Student: The target is ribosome hibernation promoting factor: MKVTIQSIHFTAADRLKSYIQKKCDKLDQFFDRIIEGTVVLKVQQEVKNANKHVEIKLMVPGDLLIAKEEAKTFEAAVDLATDKLKLQLKKYKEKIRSREAI

The starting nanobody is: QVQLQESGGGLVQPGGSLRLSCAASGSISSINVMGWYRQAPGKQRELVAAITSRGITMYADSVKGRFTISRDNAKNTVYLQMNSLKPEDTAVYYCTAGDRRTLVLYWGQGTQVTVSS

A model of the two together, with the target as the first chain:
Amino acid sequence: MKVTIQSIHFTAADRLKSYIQKKCDKLDQFFDRIIEGTVVLKVQQEVKNANKHVEIKLMVPGDLLIAKEEAKTFEAAVDLATDKLKLQLKKYKEKIRSREAI
Amino acid sequence: QVQLQESGGGLVQPGGSLRLSCAASGSISSINVMGWYRQAPGKQRELVAAITSRGITMYADSVKGRFTISRDNAKNTVYLQMNSLKPEDTAVYYCTAGDRRTLVLYWGQGTQVTVSS
Repeated sequence: MKVTIQSIHFTAADRLKSYIQKKCDKLDQFFDRIIEGTVVLKVQQEVKNANKHVEIKLMVPGDLLIAKEEAKTFEAAVDLATDKLKLQLKKYKEKIRSREAI
Repeated sequence: QVQLQESGGGLVQPGGSLRLSCAASGSISSINVMGWYRQAPGKQRELVAAITSRGITMYADSVKGRFTISRDNAKNTVYLQMNSLKPEDTAVYYCTAGDRRTLVLYWGQGTQVTVSS
């Protein structure tokens, strides 16, 4: 899927951008009508531990899905956020299957 | 069937403002996400902004801080306030509406926005 990555007050390394893209691309396995996503990366200066903040929004035809997570690394926060989105996407897939049965 | 009626496009000078409106009618009880895409000549269509009935928003990076999406749920109408317009914002702007039950995405016919001195 197309993913736009924004880092707040820092420059994200290419390895991190590639990791984020790879993790988001795996979400297409759970729902094949994801239109696009946005990822916002922020370091929370007032938090000493687990201060890497990630927000992921996914546009699907009927909704905007959102997950927010914090962790010690951006990669860990991305993992947590994509896990939450996977659950939301599975719910959408089940809704489609239920409507097709009618 | 959902019909989308766009208005508010036109010609404006750089630094100017426009407000786009789009009203949805027809079978709209499950319309949740509404938004705007744009397409400049020779370029791919791109998301500008989207908003859900609960107020969750998404913006393209290129318009953050200059454009504001809002909606009136009672009127099933979405608005795009475009401030500090640049020549790069010149495009056809398409309204969209997504049905949460059917997952169908509806498209308006488009309204031209031209930013030129």

All structures and binding outcomes here are predicted by a model, not measured.

What happens with asparagine in place of the binder's Arg100?

Tutor: Predicted binding is essentially unchanged. In CDR3, arginine only grazes the target, whereas asparagine rests against target Gly62 and hydrogen-bonds to target Arg99. Binder Arg101 loses its backbone bond to that same residue, perhaps cancelling the gain. The starting design remains our template, the best so far.

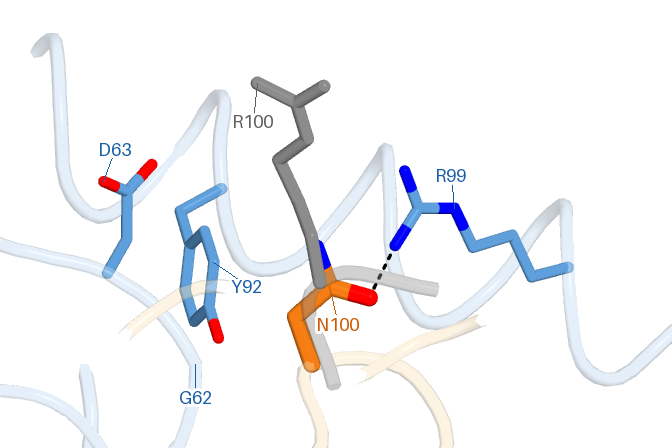
Asparagine (orange) in place of Arg100 (gray), with target Gly62, Asp63, Tyr92 and Arg99 (blue). These views use one predicted model apiece and draw its polar contacts as dashes; the text counts only contacts that most of the models share.

Student: And glutamine in place of its neighbor Arg101?

Tutor: Predicted affinity is similar, so the template stays. Packing against target Arg99 goes, but the hydrogen bond survives, since it uses the binder's backbone.

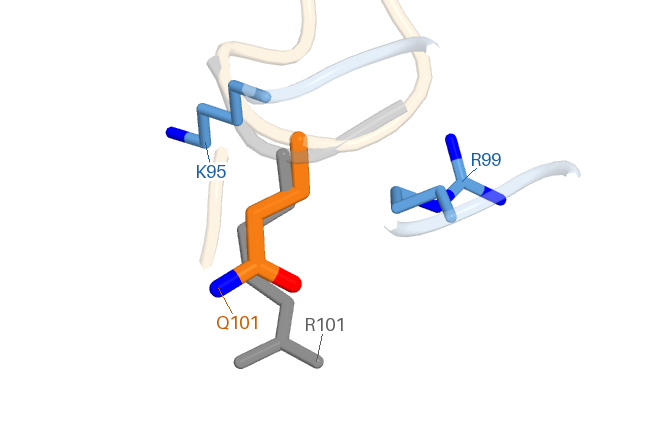
Glutamine in place of Arg101, with target Lys95 and Arg99.

Student: What about serines in place of Thr52 and Asp99?

Tutor: Predicted binding is improved, and this variant becomes the template. In CDR2, Ser52 keeps threonine's contact with target Leu64. In CDR3, Ser99 forms a backbone-to-backbone hydrogen bond with target Pro61, which aspartate only brushed. Binder Tyr37 gains a bond to target Glu36, though binder Asn32 and Arg101 each lose one. Neither mutation can be credited alone.

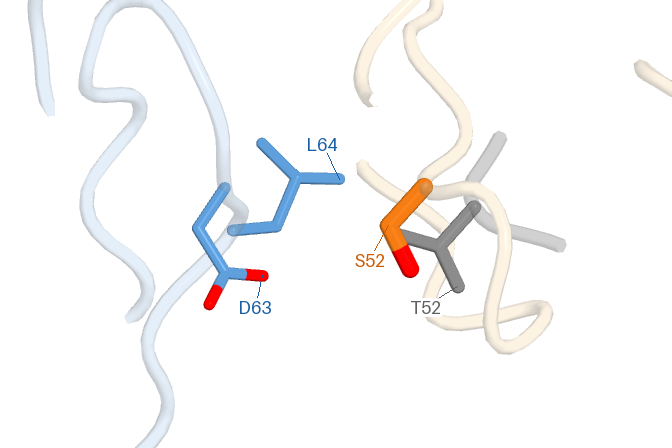
Serine in place of Thr52, with target Asp63 and Leu64.

Student: How does histidine in place of Tyr59 fare?

Tutor: By the model, it is about as likely to bind, and is not kept. This CDR2 tyrosine hardly reaches target Thr38, and histidine finds no lasting contact.

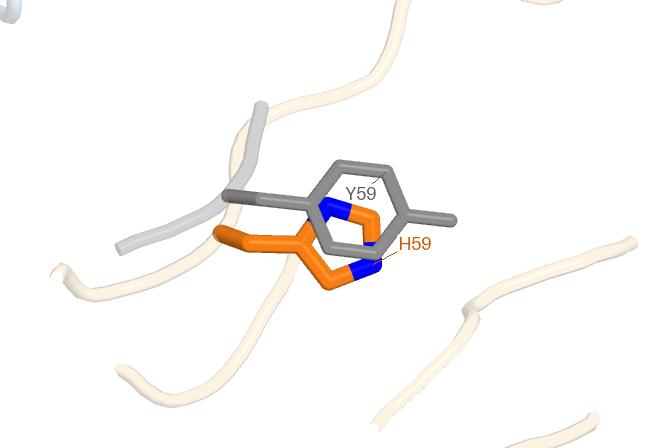
Histidine in place of the binder's Tyr59.

Student: And phenylalanine in place of Ala50?

Tutor: Predicted binding holds level, so alanine stays. This CDR2 residue lies against target Met59 and Leu64, while the much larger ring engages only Met59.

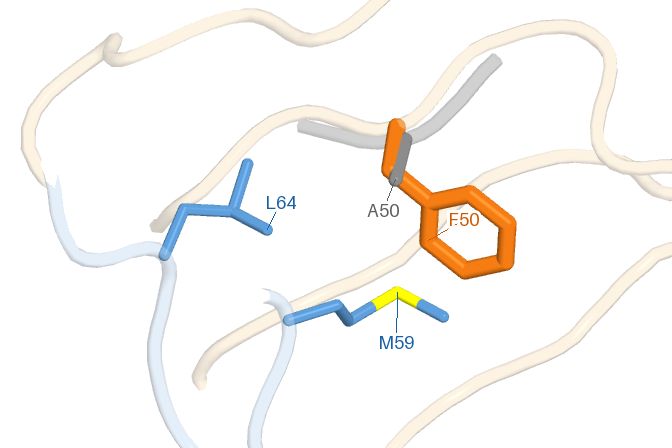
Phenylalanine in place of Ala50, with target Met59 and Leu64.

Student: What does leucine in place of Val33 do?

Tutor: Predicted affinity is higher, and leucine joins the template. From CDR1 it keeps valine's contacts with target Gly62, Asp63 and Leu64, and also reaches target Met59. The longer nonpolar chain probably covers that hydrophobic surface better. Binder Asn32 also regains its hydrogen bond to target Asp63.

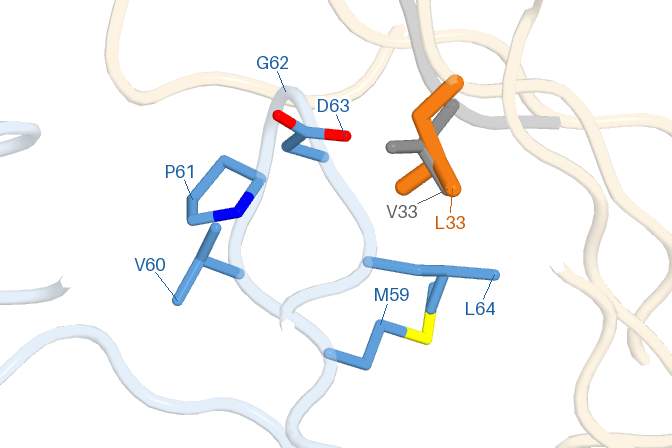
Leucine in place of Val33, with target Met59 through Leu64.

Student: And tryptophan in place of Gly98?

Tutor: Predicted binding is reduced, so glycine remains. The CDR3 ring presses on target Ile35, Pro61 and Gly62, where glycine made little contact. However, binder Leu47 loses target Glu36, and binder Ala50 loses target Met59 and Leu64. The bulk may disturb how the rest of the nanobody sits.

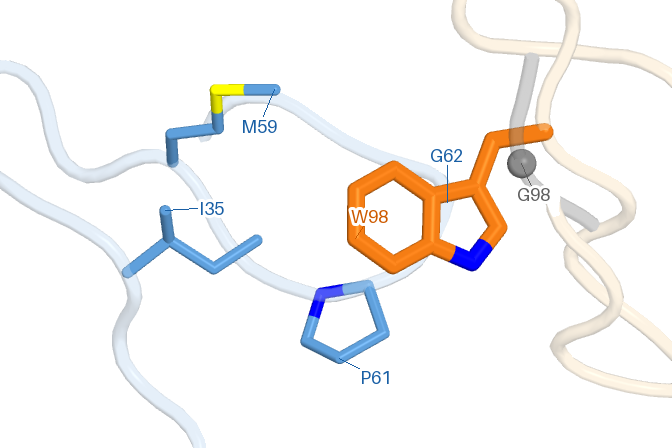
Tryptophan in place of Gly98, with target Ile35, Met59, Pro61 and Gly62.

Student: What about threonine in place of Leu33, with proline in place of Arg100?

Tutor: The model makes this variant less likely to bind, and it is dropped. The shorter, more polar threonine loses target Met59 and Leu64. Proline removes a positive charge near target Lys95 and touches target Gly62 and Tyr92, but constrains the backbone. Either mutation could be responsible.

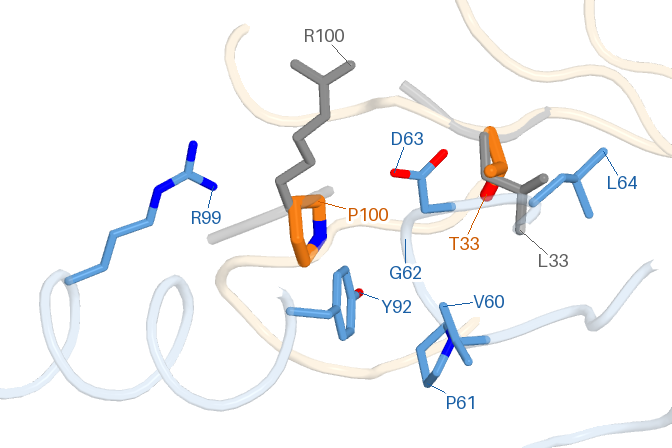
Threonine in place of Leu33 and proline in place of Arg100, with target Gly62, Asp63, Leu64 and Tyr92.

Student: And serine in place of Asn32, with arginine in place of Leu33?

Tutor: Predicted affinity hardly moves, and the template stands. Serine bonds to target Asp63 but loses asparagine's bond to target Gly62. Arginine keeps leucine's contacts and hydrogen-bonds to the target backbone at Val60 and Gly62. Its long hydrocarbon stem may stand in for leucine.

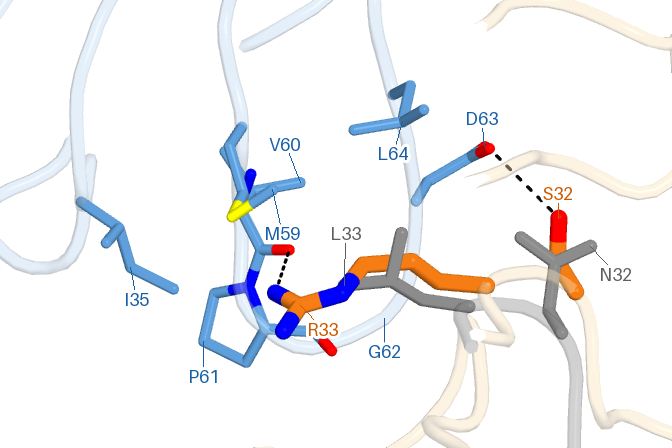
Serine in place of Asn32 and arginine in place of Leu33, with target Ile35 and Met59 through Leu64.

Student: What comes of lysine in place of Arg100?

Tutor: Predicted binding is about the same, so arginine stays. Both put a positive charge near target Lys95, presumably leaving any repulsion intact.

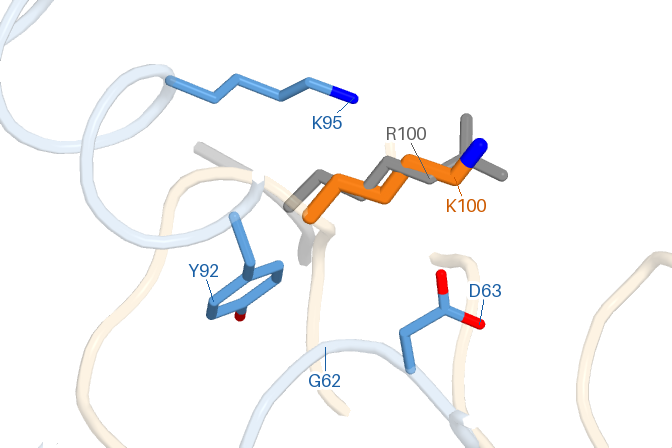
Lysine in place of Arg100, with target Gly62, Asp63, Tyr92 and Lys95.

Student: And tyrosine in place of Ile51?

Tutor: There is no clear change in predicted affinity, and isoleucine remains. Either CDR2 residue only skims target Leu64. Binder Asn32 loses its hydrogen bonds while binder Leu33 and Ser52 gain contacts, possibly compensating.

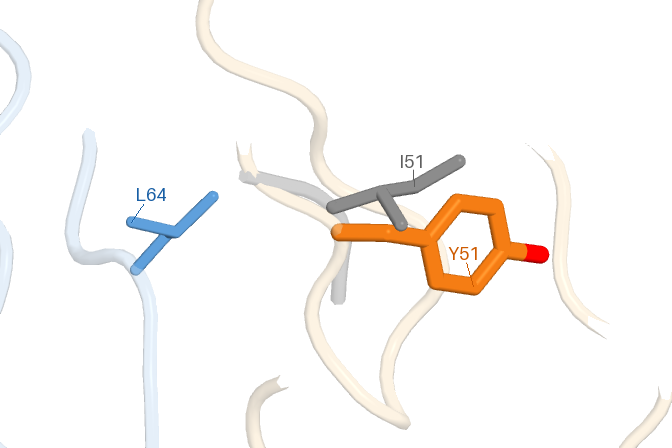
Tyrosine in place of Ile51, with target Leu64.

Student: How about threonine in place of Met58, with glutamate in place of Tyr59?

Tutor: Predicted affinity is much lower, so neither is kept. The CDR2 methionine spans target Thr38, Lys57, Leu58, Met59 and Leu64, whereas threonine reaches only Leu64. Glutamate, like tyrosine, scarcely meets the target, and binder Asn32 loses its hydrogen bonds. Lost methionine packing is a plausible cause, though the pair doesn't isolate it.

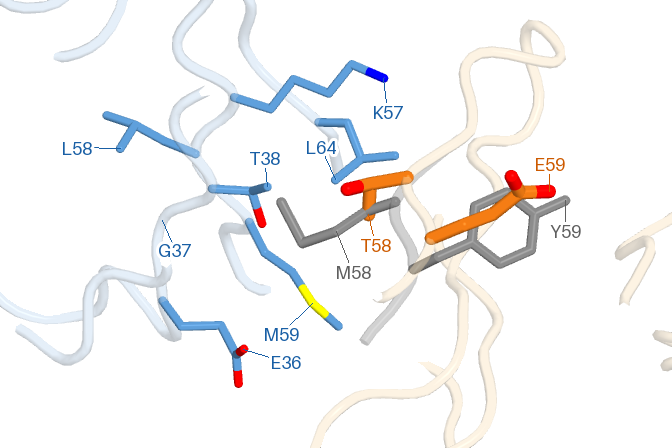
Threonine in place of Met58 and glutamate in place of Tyr59, with target Thr38, Lys57, Leu58, Met59 and Leu64.

Student: And alanine in place of Val104?

Tutor: Predicted binding is effectively unchanged, and the template stays. Both CDR3 side chains merely brush target Pro61, so there seems little to lose.

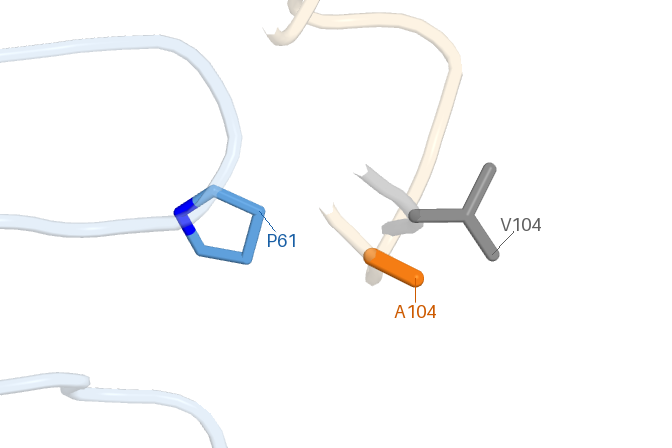
Alanine in place of Val104, with target Pro61.

Student: What about isoleucine in place of Leu105?

Tutor: This variant is more likely to bind, by the model, and becomes the template. The CDR3 isoleucine keeps leucine's contact with target Pro61 but loses target Ile35, while binder Ala50 eases off target Met59 and Leu64. These contacts don't explain the gain.

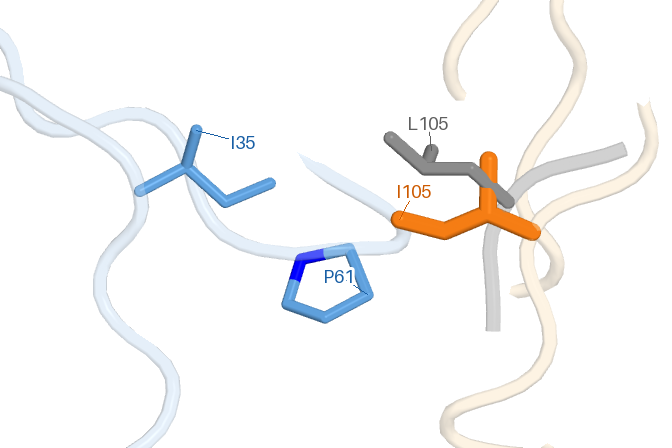
Isoleucine in place of Leu105, with target Ile35 and Pro61.

Student: And proline in place of Ala50?

Tutor: Predicted affinity stays level, so proline is not adopted. It restores packing against target Met59 and Leu64, which alanine now only grazes, suggesting that closer contact here adds little.

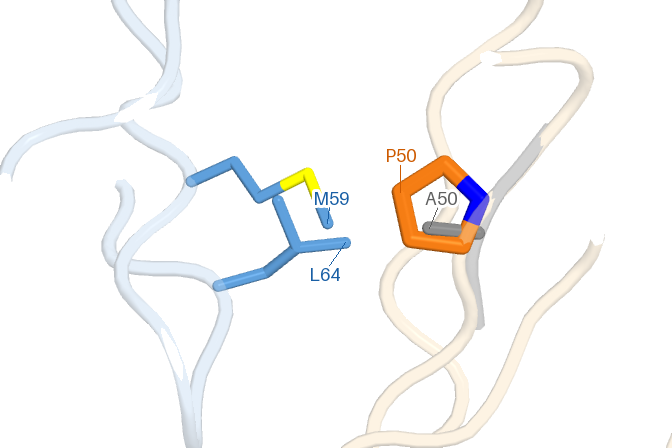
Proline in place of Ala50, with target Met59 and Leu64.

Student: What does histidine in place of Leu33 do?

Tutor: Predicted binding is sharply reduced, and leucine stays. Histidine keeps leucine's contacts and adds hydrogen bonds to the target backbone at Val60 and Pro61, so its own contacts don't explain the drop. Elsewhere, binder Met58 loses target Leu58, and binder Leu103 loses target Phe31. A rigid polar ring may fit poorly where flexible leucine or arginine can adapt.

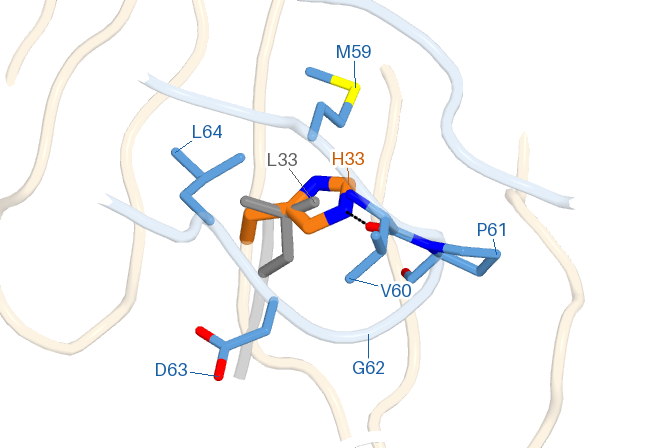
Histidine in place of Leu33, with target Met59 through Leu64.

Student: And aspartate in place of Ser99, with leucine in place of Ile105?

Tutor: Predicted affinity is far lower, so the template holds. Both mutations restore starting residues. Leucine now lacks any stable contact, giving up target Pro61, while aspartate, like serine in this template, only skirts the target near Gly62. Its charge may be unwelcome there, but the two effects are not separated.

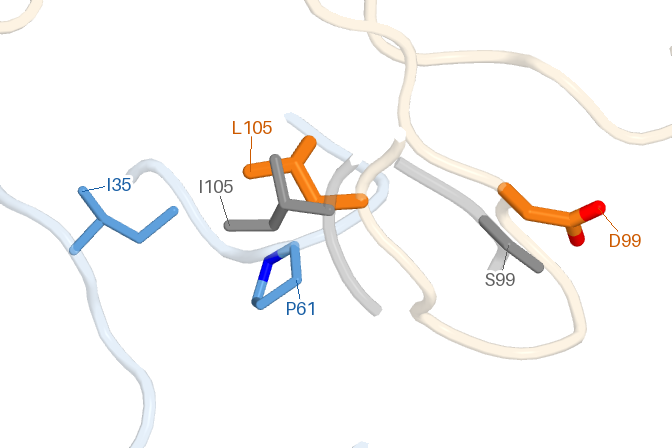
Aspartate in place of Ser99 and leucine in place of Ile105, with target Ile35 and Pro61.

Student: Which design is best overall?

Tutor: The one carrying Leu33, Ser52, Ser99 and Ile105. Its predicted binding is greatly improved over the start, and its interface is confidently modelled: QVQLQESGGGLVQPGGSLRLSCAASGSISSINLMGWYRQAPGKQRELVAAISSRGITMYADSVKGRFTISRDNAKNTVYLQMNSLKPEDTAVYYCTAGSRRTLVIYWGQGTQVTVSS

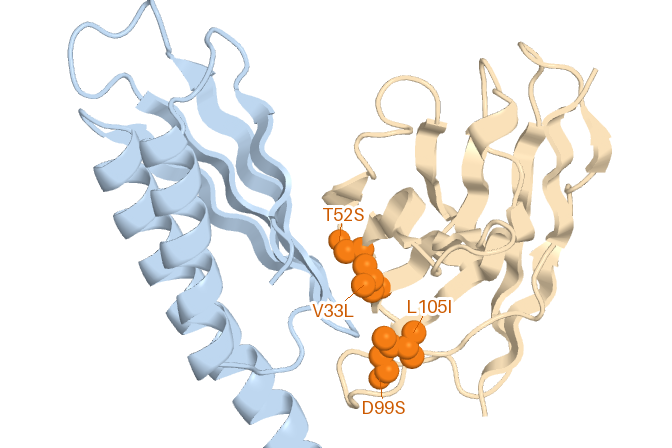
The final complex, with the target pale blue, the binder pale orange and side chains that differ from the start as orange spheres.

Student: What does this target want from a binder?

Tutor: The predictions favor nonpolar cover over target Met59 and Leu64, supplied by binder Leu33 and Met58 and flanked by binder Leu47 and Ile56. In CDR3, they favor aliphatic side chains, with Leu103 against target Phe31, Arg33 and Ile96, and binder Ile105 against target Pro61. Small, neutral serine appears to suit binder position 99, though it only changes in pairs.

Hydrogen bonds complete the modelled interface: binder Asn32 to target Gly62 and Asp63, the backbone of binder Thr57 to target Lys57, and binder Lys64 to target Gln6.

On the binder, the predictions argue against histidine at 33 and tryptophan at 98, despite their extra contacts. Less certainly, they disfavor short polar residues at 33 or 58, where the target seems to want side chains long and flexible enough to lie across its hydrophobic patch.